# Substitutions in an antibody Fv against the antitoxin RelB

The target is the addiction module antitoxin RelB from the Parcubacteria group.

Target sequence: MAQPQTGVEIKYHPLVFRVDIPKLDKAVRERIKISIEKKLAIAPLLYGIPLRNELRPLRKVRIGDYRILFLLEDMEVFIIAIGNRKEIYKLTKKRIQVYTIW

Starting Fv, with heavy chain (HC) and light chain (LC) each numbered sequentially: VH: DVQLQQSGAELVRPGASVKLSCKASGYTDPHVIVHWVKQTPVHGLEWIGAIYLRYGGTAYSQKFKGKATKTADKSSSTAYMELRSLTSEDSAVYYCTINFRNSLLLNYWGQGTLVTVSS VL: DIVMTQSPKSMSMSVGERVTLSCKASENIYDGLSWYQQKPEQSPKLLIYGASSRNTGVPDRFTGSGSATDFTLTLSSVQAEDLADYYCGQEYDSRYTFGAGTKLELK

Structure prediction before any mutation:
């Protein structure tokens, strides 16, 4: 790409668009879209909060009761799951068994 | 074009082990996950497990834990699967197939490796 | 693990007939279902993904439908070249479990 040092490439686990996004209310979808564009695409290290234990080295962004869980590698953000804070961690553990760098 | 080349047929005795290989080529995405699938006439296709070529992360079907072990050589883009303590129930065709991390599609399959366990 | 149950186990038909194959998942997999075709002595070939999307080169006569736990593959007019085994497989998690398959035979 033309600007690798300042640009962040966003990629998605296929189930984010097929499962996670359709579950969300329209207002929540819009807030999440803005957060991806304004935070993750620009400064994922700044806005991404590191997770612990078996979810290392994943990071999260908080949006009210919702979370975006992602992996940051070089200048690529790989969004693994989006969902309510009450279910997102269990969903992510199930989803990532082989997709991790740990 | 993506290609998966599997190792040749194996004729082995009960109690032995066998190590199968699957070499993936023709792609540029480094985030390749290799899946192994067993096929018998009785059970059809059975997922055994997967390995992430880049980093070595694995998952196993509960049925195949203890039977199958997966390793990989990142530099040669080759996945390996070792089957241990072979019995006649392990006689099957074994396929490898891949997906890329940002896709769920199993578009590419190896040609299969026949393993025959006989005394 | 998510269990996929296919029916029928086998089916005999004449060229031109409409055929419907069933696949049921043990839990909600949304639209995370694929259908595979395997002809004799060949590797499996992906036909349908996301429950209803045709893969490249798959003829219009193949239609996937369903969601959640109940899915179908319909051939509107079976051709001789469609003689094969058909498998469903879930693509909802990283574990890709398959059904036991349906064998499609000519009368």
């Amino acid at each position: 790409m033309a600007q690798p040092q300042t640009g962040v490439e966003i990629k998605y686990h296929p189930l984010v668009f097929r499962v996670d996004i359709p579950k969300l209310d329209k207002a929540v979808r819009e807030r999440i879209k803005i957060s991806i564009e304004k935070k993750l695409a620009i400064a994922p290290l700044l806005y991404g909060i590191p997770l612990r234990n078996e979810l290392r080295p994943l990071r999260k962004v908080r949006i009210g009761d919702y979370r975006i869980l992602f992996l940051l590698e070089d200048m690529e953000v790989f969004i693994i799951a989006i969902g309510n804070r009450k279910e997102i961690y269990k969903l992510t553990k199930k989803r990532i068994q082989v997709y991790t760098i740990w | 074009d993506v290609q998966l080349q599997q190792s040749g047929a194996e004729l082995v005795r009960p109690g032995a082990s066998v190590k199968l290989s699957c070499k993936a080529s023709g792609y540029t995405d480094p985030h390749v996950i290799v899946h192994w699938v067993k096929q018998t006439p009785v059970h059809g296709l059975e997922w055994i497990g997967a390995i992430y070529l880049r980093y070595g992360g694995t998952a196993y079907s509960q049925k195949f834990k203890g039977k199958a072990t997966k390793t990989a050589d990142k530099s040669s883009s080759t996945a390996y699967m070792e089957l241990r303590s072979l019995t006649s129930e392990d006689s099957a065709v074994y396929y490898c197939t891949i997906n890329f991390r940002n896709s769920l599609l199993l578009n590419y399959w190896g040609q299969g490796t026949l393993v025959t366990v006989s005394s | 693990d998510i269990v996929m149950t296919q029916s029928p186990k086998s089916m005999s038909m004449s060229v031109g007939e409409r055929v419907t194959l069933s696949c049921k998942a043990s839990e909600n997999i949304y639209d995370g279902l694929s259908w595979y075709q395997q002809k004799p002595e060949q590797s499996p070939k992906l036909l349908i993904y996301g429950a209803s999307s045709r893969n490249t080169g798959v003829p219009d006569r193949f239609t996937g439908s369903g969601s959640a736990t109940d899915f179908t593959l319909t051939l509107s007019s079976v051709q001789a070249e469609d003689l094969a085994d058909y498998y469903c497989g879930q693509e909802y998690d990283s574990r890709y479990t398959f059904g036991a398959g349906t064998k499609l035979e000519l009368k």

Nothing here is measured in a lab: every structure and every outcome is a computed prediction.

## LC Gly50→Tyr

Problem: In the starting design, our first reference, LC Gly50 only grazes target Arg18. What does a tyrosine do here?

Solution: Predicted binding is unchanged. The ring packs against target Arg18, but LC Asp31 and Glu91 already hold that residue in the reference, so another contact may add little.

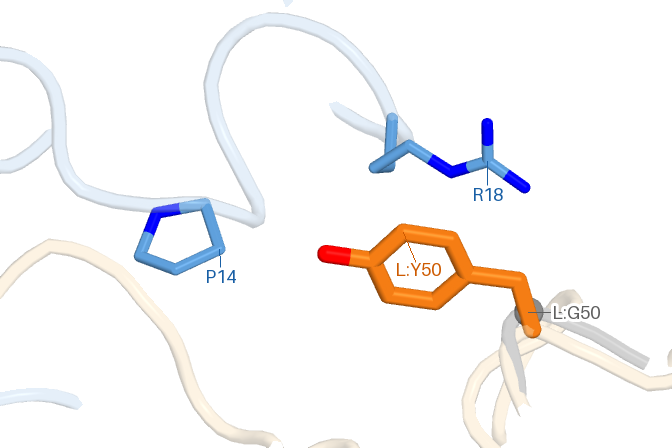
LC Gly50→Tyr near target Pro14 and Arg18, with the old side chain gray, the new one orange and target residues blue. These views use one predicted model apiece and draw its polar contacts as dashes; some don't hold up in repeat predictions, and the text doesn't count them.

## HC Asn102→Asp

Problem: HC Asn102, in CDR-H3, lightly brushes target Lys11, Tyr12, Pro14 and Phe78. Does a negative charge matter here?

Solution: The mutant is predicted to bind about as well as the reference. Aspartate keeps the same faint contacts and forms no salt bridge with target Lys11, perhaps for lack of reach.

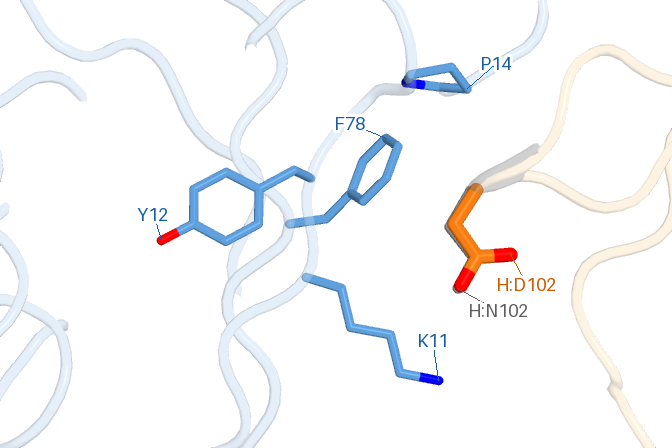
HC Asn102→Asp with target Lys11, Tyr12, Pro14 and Phe78.

## HC Asn102→Gln / LC Glu91→Asp

Problem: HC Asn102 sits loosely near target Lys11, and LC Glu91 forms a salt bridge with target Arg18. What if the first is lengthened and the second shortened?

Solution: Predicted binding holds steady. HC Gln102 packs on target Lys11, and LC Asp91 keeps the bridge, so either acid seems to serve. Elsewhere, LC Glu27 loses its bridge to target Lys94, and LC Arg95 its hydrogen bond to target Gln97.

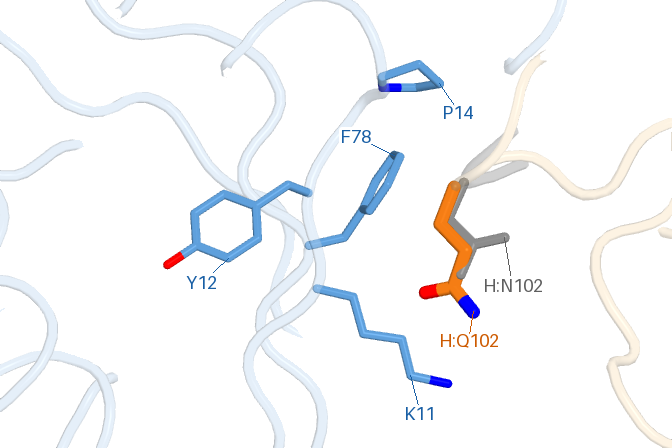
HC Asn102→Gln with target Lys11, Tyr12, Pro14 and Phe78.

## HC Asn99→Gly / HC Ser103→Asp / LC Tyr92→Ser

Problem: HC Asn99 and Ser103 just reach target Tyr99 and Pro14, respectively, while LC Tyr92 rests on target Leu15 and Val19. How does replacing all three play out?

Solution: This mutant is predicted to bind worse. HC Gly99 has no stable contact, HC Asp103 still grazes target Pro14, and LC Ser92 only skims the hydrophobic patch. Salt bridges to target Glu73 and Lys94 also disappear. Lost packing may contribute, but no single substitution can be blamed.

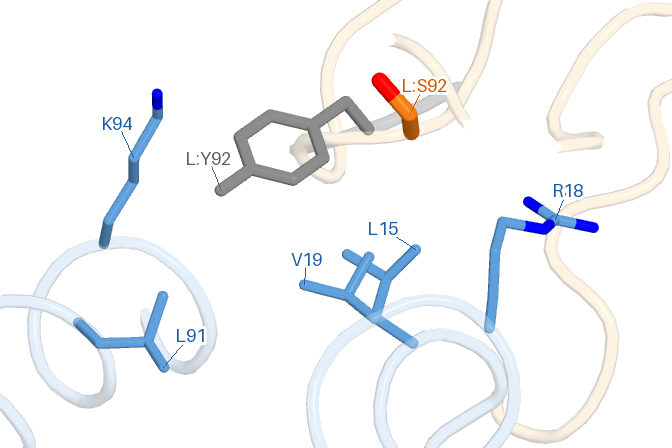
LC Tyr92→Ser with target Leu15, Arg18, Val19, Leu91 and Lys94.

## HC Tyr55→Asp / HC Arg101→Leu

Problem: HC Tyr55 hydrogen-bonds to target Glu73 and packs on it and Ile101. HC Arg101 bridges to target Glu73 and Glu76 and lies against Phe78 and Tyr99. What follows from an acid and a leucine here?

Solution: Predicted binding is greatly reduced, and no reliable complex emerges. Together the substitutions remove a positive charge and add a negative one beside two target glutamates, probably turning attraction into repulsion.

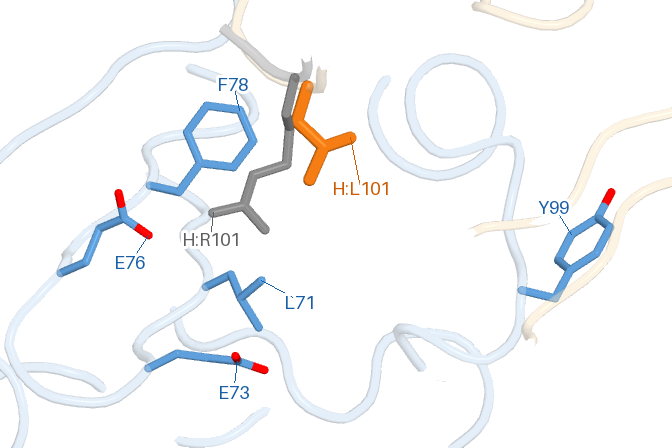
HC Arg101→Leu with target Leu71, Glu73, Glu76, Phe78 and Tyr99.

## HC Ala50→Gly / HC Tyr52→Val / LC Tyr92→Arg

Problem: HC Ala50 grazes target Val98, HC Tyr52 packs on target Val98 and Tyr99, and LC Tyr92 covers target Leu15 and Val19. What happens when the methyl group and both rings go?

Solution: There is no clear change in predicted binding. None of the new residues makes a firm contact. New contacts from LC Tyr30 and Glu91 to target Arg18 may compensate, but evidently neither tyrosine is indispensable in this combination.

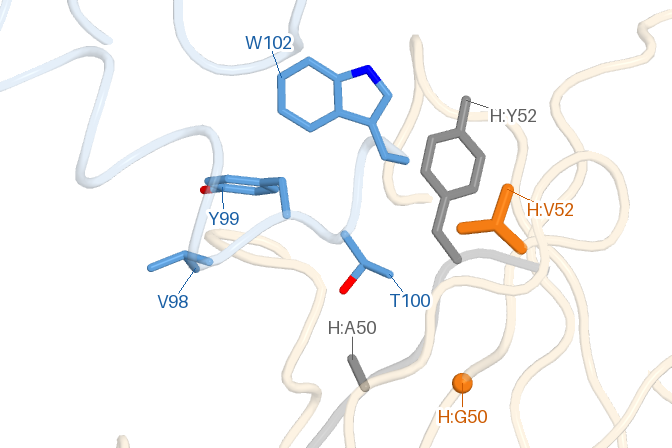
HC Tyr52→Val and Ala50→Gly with target Val98, Tyr99, Thr100 and Trp102.

## HC Ile33→Leu / LC Asp31→Tyr

Problem: HC Ile33 packs on target Val98 and Tyr99. LC Asp31 holds target Arg18 through a salt bridge and a backbone hydrogen bond. How do leucine and tyrosine compare?

Solution: Predicted binding stays level. HC Leu33 keeps the contact with target Tyr99, while LC Tyr31 hardly reaches target Arg18. The remaining acid, LC Glu91, may be partner enough for that arginine.

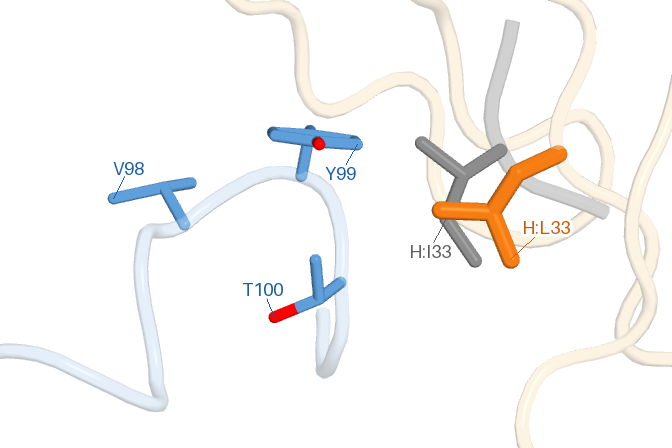
HC Ile33→Leu with target Val98, Tyr99 and Thr100.

## HC Arg101→Phe / LC Tyr30→Gln

Problem: HC Arg101 pairs with target Glu73 and Glu76 beside Phe78 and Tyr99. LC Tyr30 packs on target Val19 and Lys23 and hydrogen-bonds to the lysine. What if one site gains a ring and the other loses one?

Solution: The mutant is predicted to bind far worse and has no dependable placement on the target. Phenylalanine could suit the aromatic neighbors but cannot form salt bridges. That again suggests HC 101 needs its charge, although LC Gln30 may share responsibility.

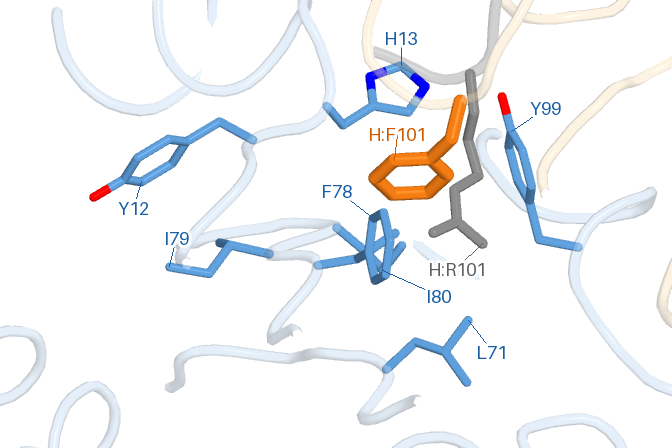
HC Arg101→Phe with target Tyr12, His13, Leu71, Phe78, Ile79, Ile80 and Tyr99.

## HC Ser103→Gly

Problem: HC Ser103, in CDR-H3, makes only glancing contact with target Pro14. What does removing its side chain do?

Solution: Predicted binding is improved, and this mutant becomes the reference. Glycine still only grazes target Pro14, but the Fv shifts. HC Asp29 gains a salt bridge to target Lys11, HC Tyr52 trades target Val98 for Ile101 and Trp102, and HC Ile33 loses its packing. Glycine's backbone freedom plausibly lets the loop settle differently.

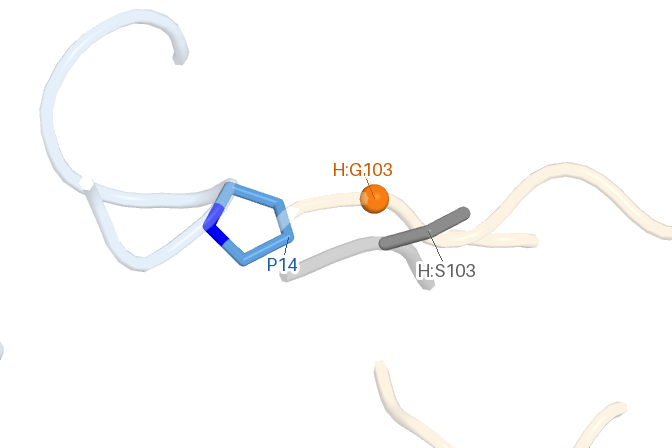
HC Ser103→Gly with target Pro14.

## HC Tyr52→His

Problem: HC Tyr52 now lies against Thr100, Ile101 and Trp102 in the target's C-terminal tail. What is the effect of a smaller, more polar ring?

Solution: Predicted binding is reduced. Histidine packs on target Tyr99 instead, while HC Tyr55 loses target Trp102 and HC Arg101 loses target Ile101. The hold on the tail seems to loosen in this pose, though the earlier valine mutant shows that a large ring is not always needed.

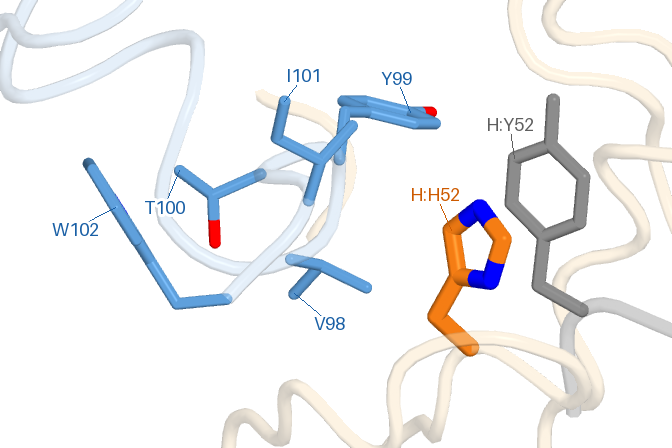
HC Tyr52→His with target Val98, Tyr99, Thr100, Ile101 and Trp102.

## HC Tyr55→Arg / HC Thr58→Ala / HC Leu104→Ile

Problem: HC Tyr55 hydrogen-bonds to target Glu73 and packs on it and Trp102. HC Thr58 has no lasting contact, and HC Leu104 rests on target Pro14. How does this triple mutant fare?

Solution: It is predicted to bind better, and all three substitutions enter the reference. HC Arg55 forms a salt bridge with target Glu73, packs on Trp102 and hydrogen-bonds to its backbone. HC Ile104 covers target Pro14 and Leu15, and HC Ala58 brushes target Tyr99. The pose shifts again, returning HC Tyr52 to target Tyr99 and breaking the Lys11 bridge. Charge pairing and packing may both help, but their shares are unknown.

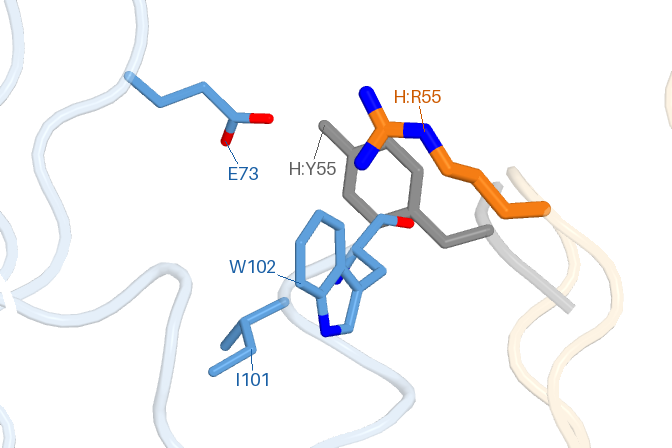
HC Tyr55→Arg with target Glu73, Ile101 and Trp102, the old binder laid onto the new pose.

## HC Asn102→Arg / LC Asp31→Gly / LC Glu91→Tyr

Problem: HC Asn102 now packs on target Phe78, while LC Asp31 and Glu91 both form salt bridges with target Arg18. What comes of adding an arginine and replacing both acids?

Solution: Predicted binding drops sharply, leaving no trustworthy bound arrangement. Earlier mutants kept at least one acid for target Arg18, and this one keeps neither. That is a likely cause, though the bulky HC Arg102 could also interfere.

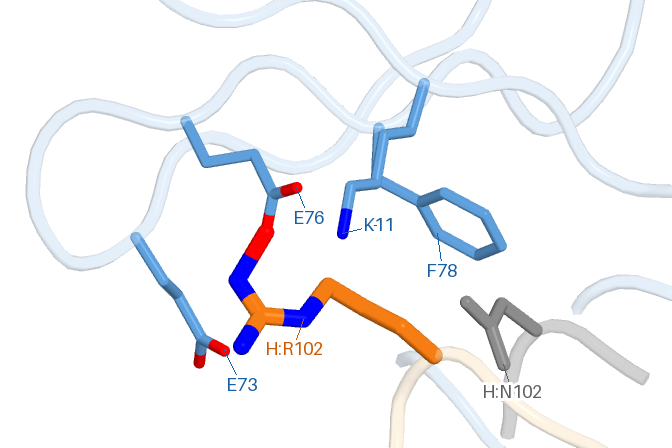
HC Asn102→Arg with target Lys11, Glu73, Glu76 and Phe78.

## LC Gly32→Ile / LC Tyr96→Arg

Problem: LC Gly32, in CDR-L1, scarcely meets target Arg18, and LC Tyr96 makes no consistent contact. What do isoleucine and arginine bring?

Solution: The mutant is predicted to bind better and takes over as the reference with both substitutions. LC Ile32 packs on target Leu15, Arg18 and Val19, while LC Arg96 stays out of contact. HC Arg101 exchanges target Ile96 and Thr100 for Glu76 and Phe78. Filling space against the hydrophobic helix face is the likelier explanation, although an indirect effect of LC Arg96 remains possible.

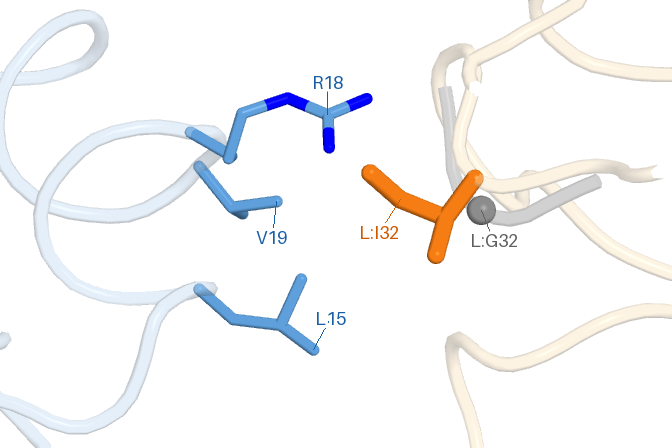
LC Gly32→Ile with target Leu15, Arg18 and Val19.

## HC Arg55→Lys / LC Tyr92→Gly / LC Ser94→Gly

Problem: HC Arg55 engages target Glu73 and Trp102, and LC Tyr92 packs on target Val19 and Lys94. LC Ser94 hydrogen-bonds to the backbone of target Lys94 and Gln97 and packs on target Arg95. What do a lysine and two glycines change?

Solution: Predicted binding is much reduced. HC Lys55 keeps both partners, but the glycines only graze target Leu15 and Val98. They probably strip CDR-L3 of packing and hydrogen bonds while making it floppier.

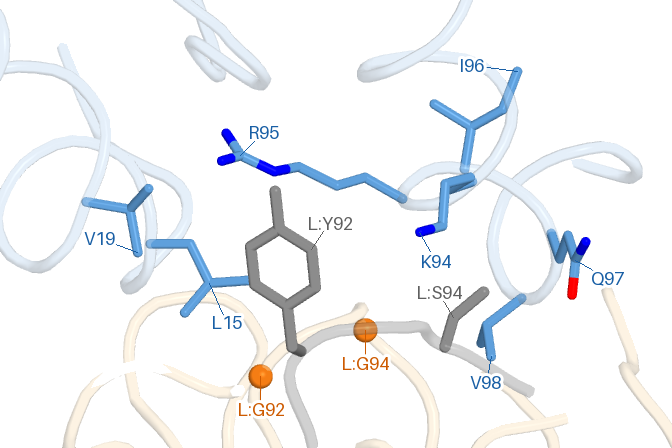
LC Ser94→Gly and Tyr92→Gly with target Leu15, Val19, Lys94, Arg95, Ile96, Gln97 and Val98.

## HC Tyr52→Trp / LC Gly50→Ser / LC Ser94→Ala

Problem: HC Tyr52 packs on target Tyr99, LC Gly50 skims target Arg18, and LC Ser94 bonds to the target backbone at Lys94 and Gln97. How do tryptophan, serine and alanine perform?

Solution: Predicted binding is essentially unchanged. HC Trp52 spreads over target Leu71, Val98, Tyr99 and Trp102, and LC Ser50 hydrogen-bonds to target Arg18. LC Ala94 keeps the backbone-to-backbone bond with target Lys94 but lacks the hydroxyl's bonds, and LC Ile32 loses target Val19. Gains and losses may cancel.

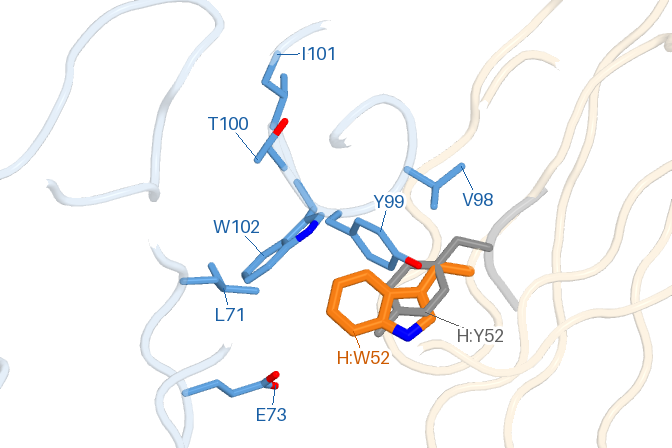
HC Tyr52→Trp with target Leu71, Glu73, Val98, Tyr99, Thr100, Ile101 and Trp102.

## HC Arg55→Ser

Problem: HC Arg55 forms a salt bridge with target Glu73 and leans on Trp102. What does a small, neutral side chain do in its place?

Solution: The mutant is predicted to bind about equally well. Serine gives up both contacts and merely brushes target Tyr99. The bridge appears dispensable, perhaps because HC Arg54 and Arg101 also pair with target Glu73 in the reference.

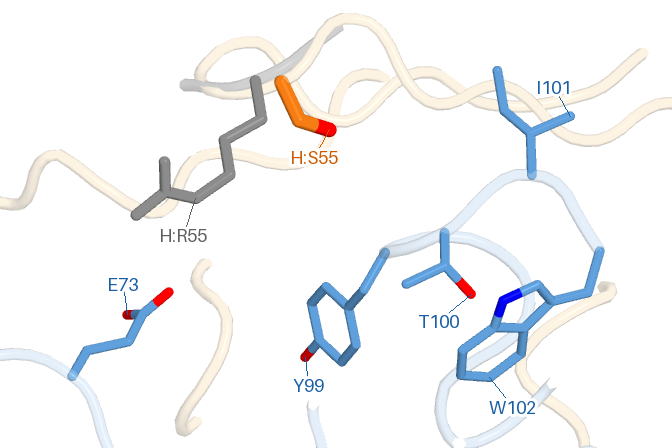
HC Arg55→Ser with target Glu73, Tyr99, Thr100, Ile101 and Trp102.

## HC Arg55→Lys

Problem: HC Arg55 contacts target Glu73 and Trp102. What does lysine do as the only substitution?

Solution: Predicted binding is unchanged, and lysine preserves both the salt bridge and the packing. This points to the two LC glycines as the cause of the earlier loss in the triple mutant containing HC Lys55.

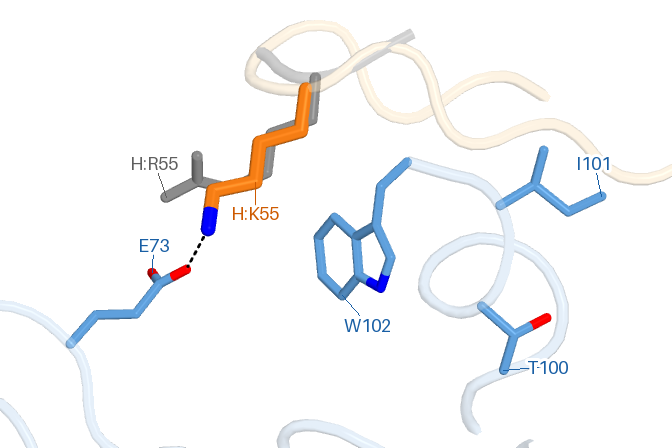
HC Arg55→Lys with target Glu73, Thr100, Ile101 and Trp102.

## HC Ile33→Val / LC Tyr30→Gln / LC Ile32→Trp

Problem: HC Ile33 packs on target Tyr99, LC Tyr30 on target Val19 and Lys23, and LC Ile32 on target Leu15, Arg18 and Val19. What results from reshaping all three?

Solution: The mutant is predicted to bind far worse, with no convincing docked structure. Tryptophan may be too large for the space isoleucine fills. LC Gln30 has also now appeared in two large losses, though never alone.

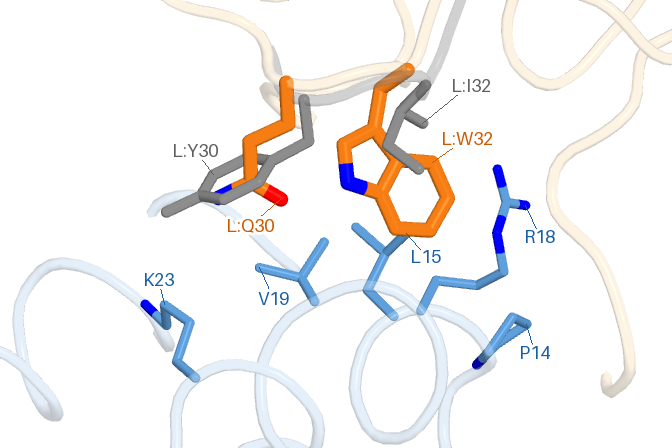
LC Ile32→Trp and Tyr30→Gln with target Pro14, Leu15, Arg18, Val19 and Lys23, the mutant laid onto the earlier design's pose.

## The best design and what the target wants

The best design carries HC Tyr55→Arg / Thr58→Ala / Ser103→Gly / Leu104→Ile and LC Gly32→Ile / Tyr96→Arg. It is predicted to bind far better than the starting design, with a confidently modelled interface.

Final sequence: VH: DVQLQQSGAELVRPGASVKLSCKASGYTDPHVIVHWVKQTPVHGLEWIGAIYLRRGGAAYSQKFKGKATKTADKSSSTAYMELRSLTSEDSAVYYCTINFRNGILLNYWGQGTLVTVSS VL: DIVMTQSPKSMSMSVGERVTLSCKASENIYDILSWYQQKPEQSPKLLIYGASSRNTGVPDRFTGSGSATDFTLTLSSVQAEDLADYYCGQEYDSRRTFGAGTKLELK

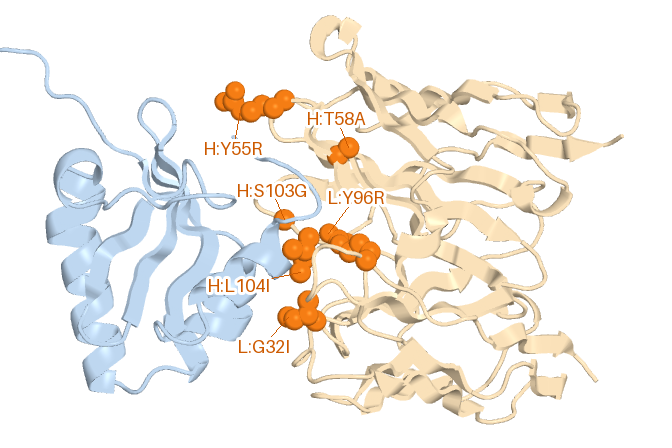
The final complex, with the target pale blue, the binder pale orange and side chains that differ from the start as orange spheres.

The predictions favor charge matching at two sites. Target Glu73 and Glu76 call for a positive partner, apparently above all HC Arg101, while HC 55 accepts arginine, lysine or serine. Target Arg18 seems to need at least one acid at LC 31 or 91.

They also favor hydrophobic cover for target Pro14, Leu15 and Val19, supplied by HC Ile104 and LC Tyr30, Ile32 and Tyr92. LC Ser94, or alanine, bonds to the target backbone at Lys94, and HC Ile33 and Tyr52 rest on target Tyr99. Glycine at HC 103 is the one substitution that improves predicted binding when tested alone.

The predictions disfavor histidine at HC 52, seen in isolation. From combined substitutions, and so less certainly, they disfavor a hydrophobic residue at HC 101, an acid at HC 55, losing both acids beside target Arg18, paired glycines at LC 92 and 94, and glutamine at LC 30 or tryptophan at LC 32.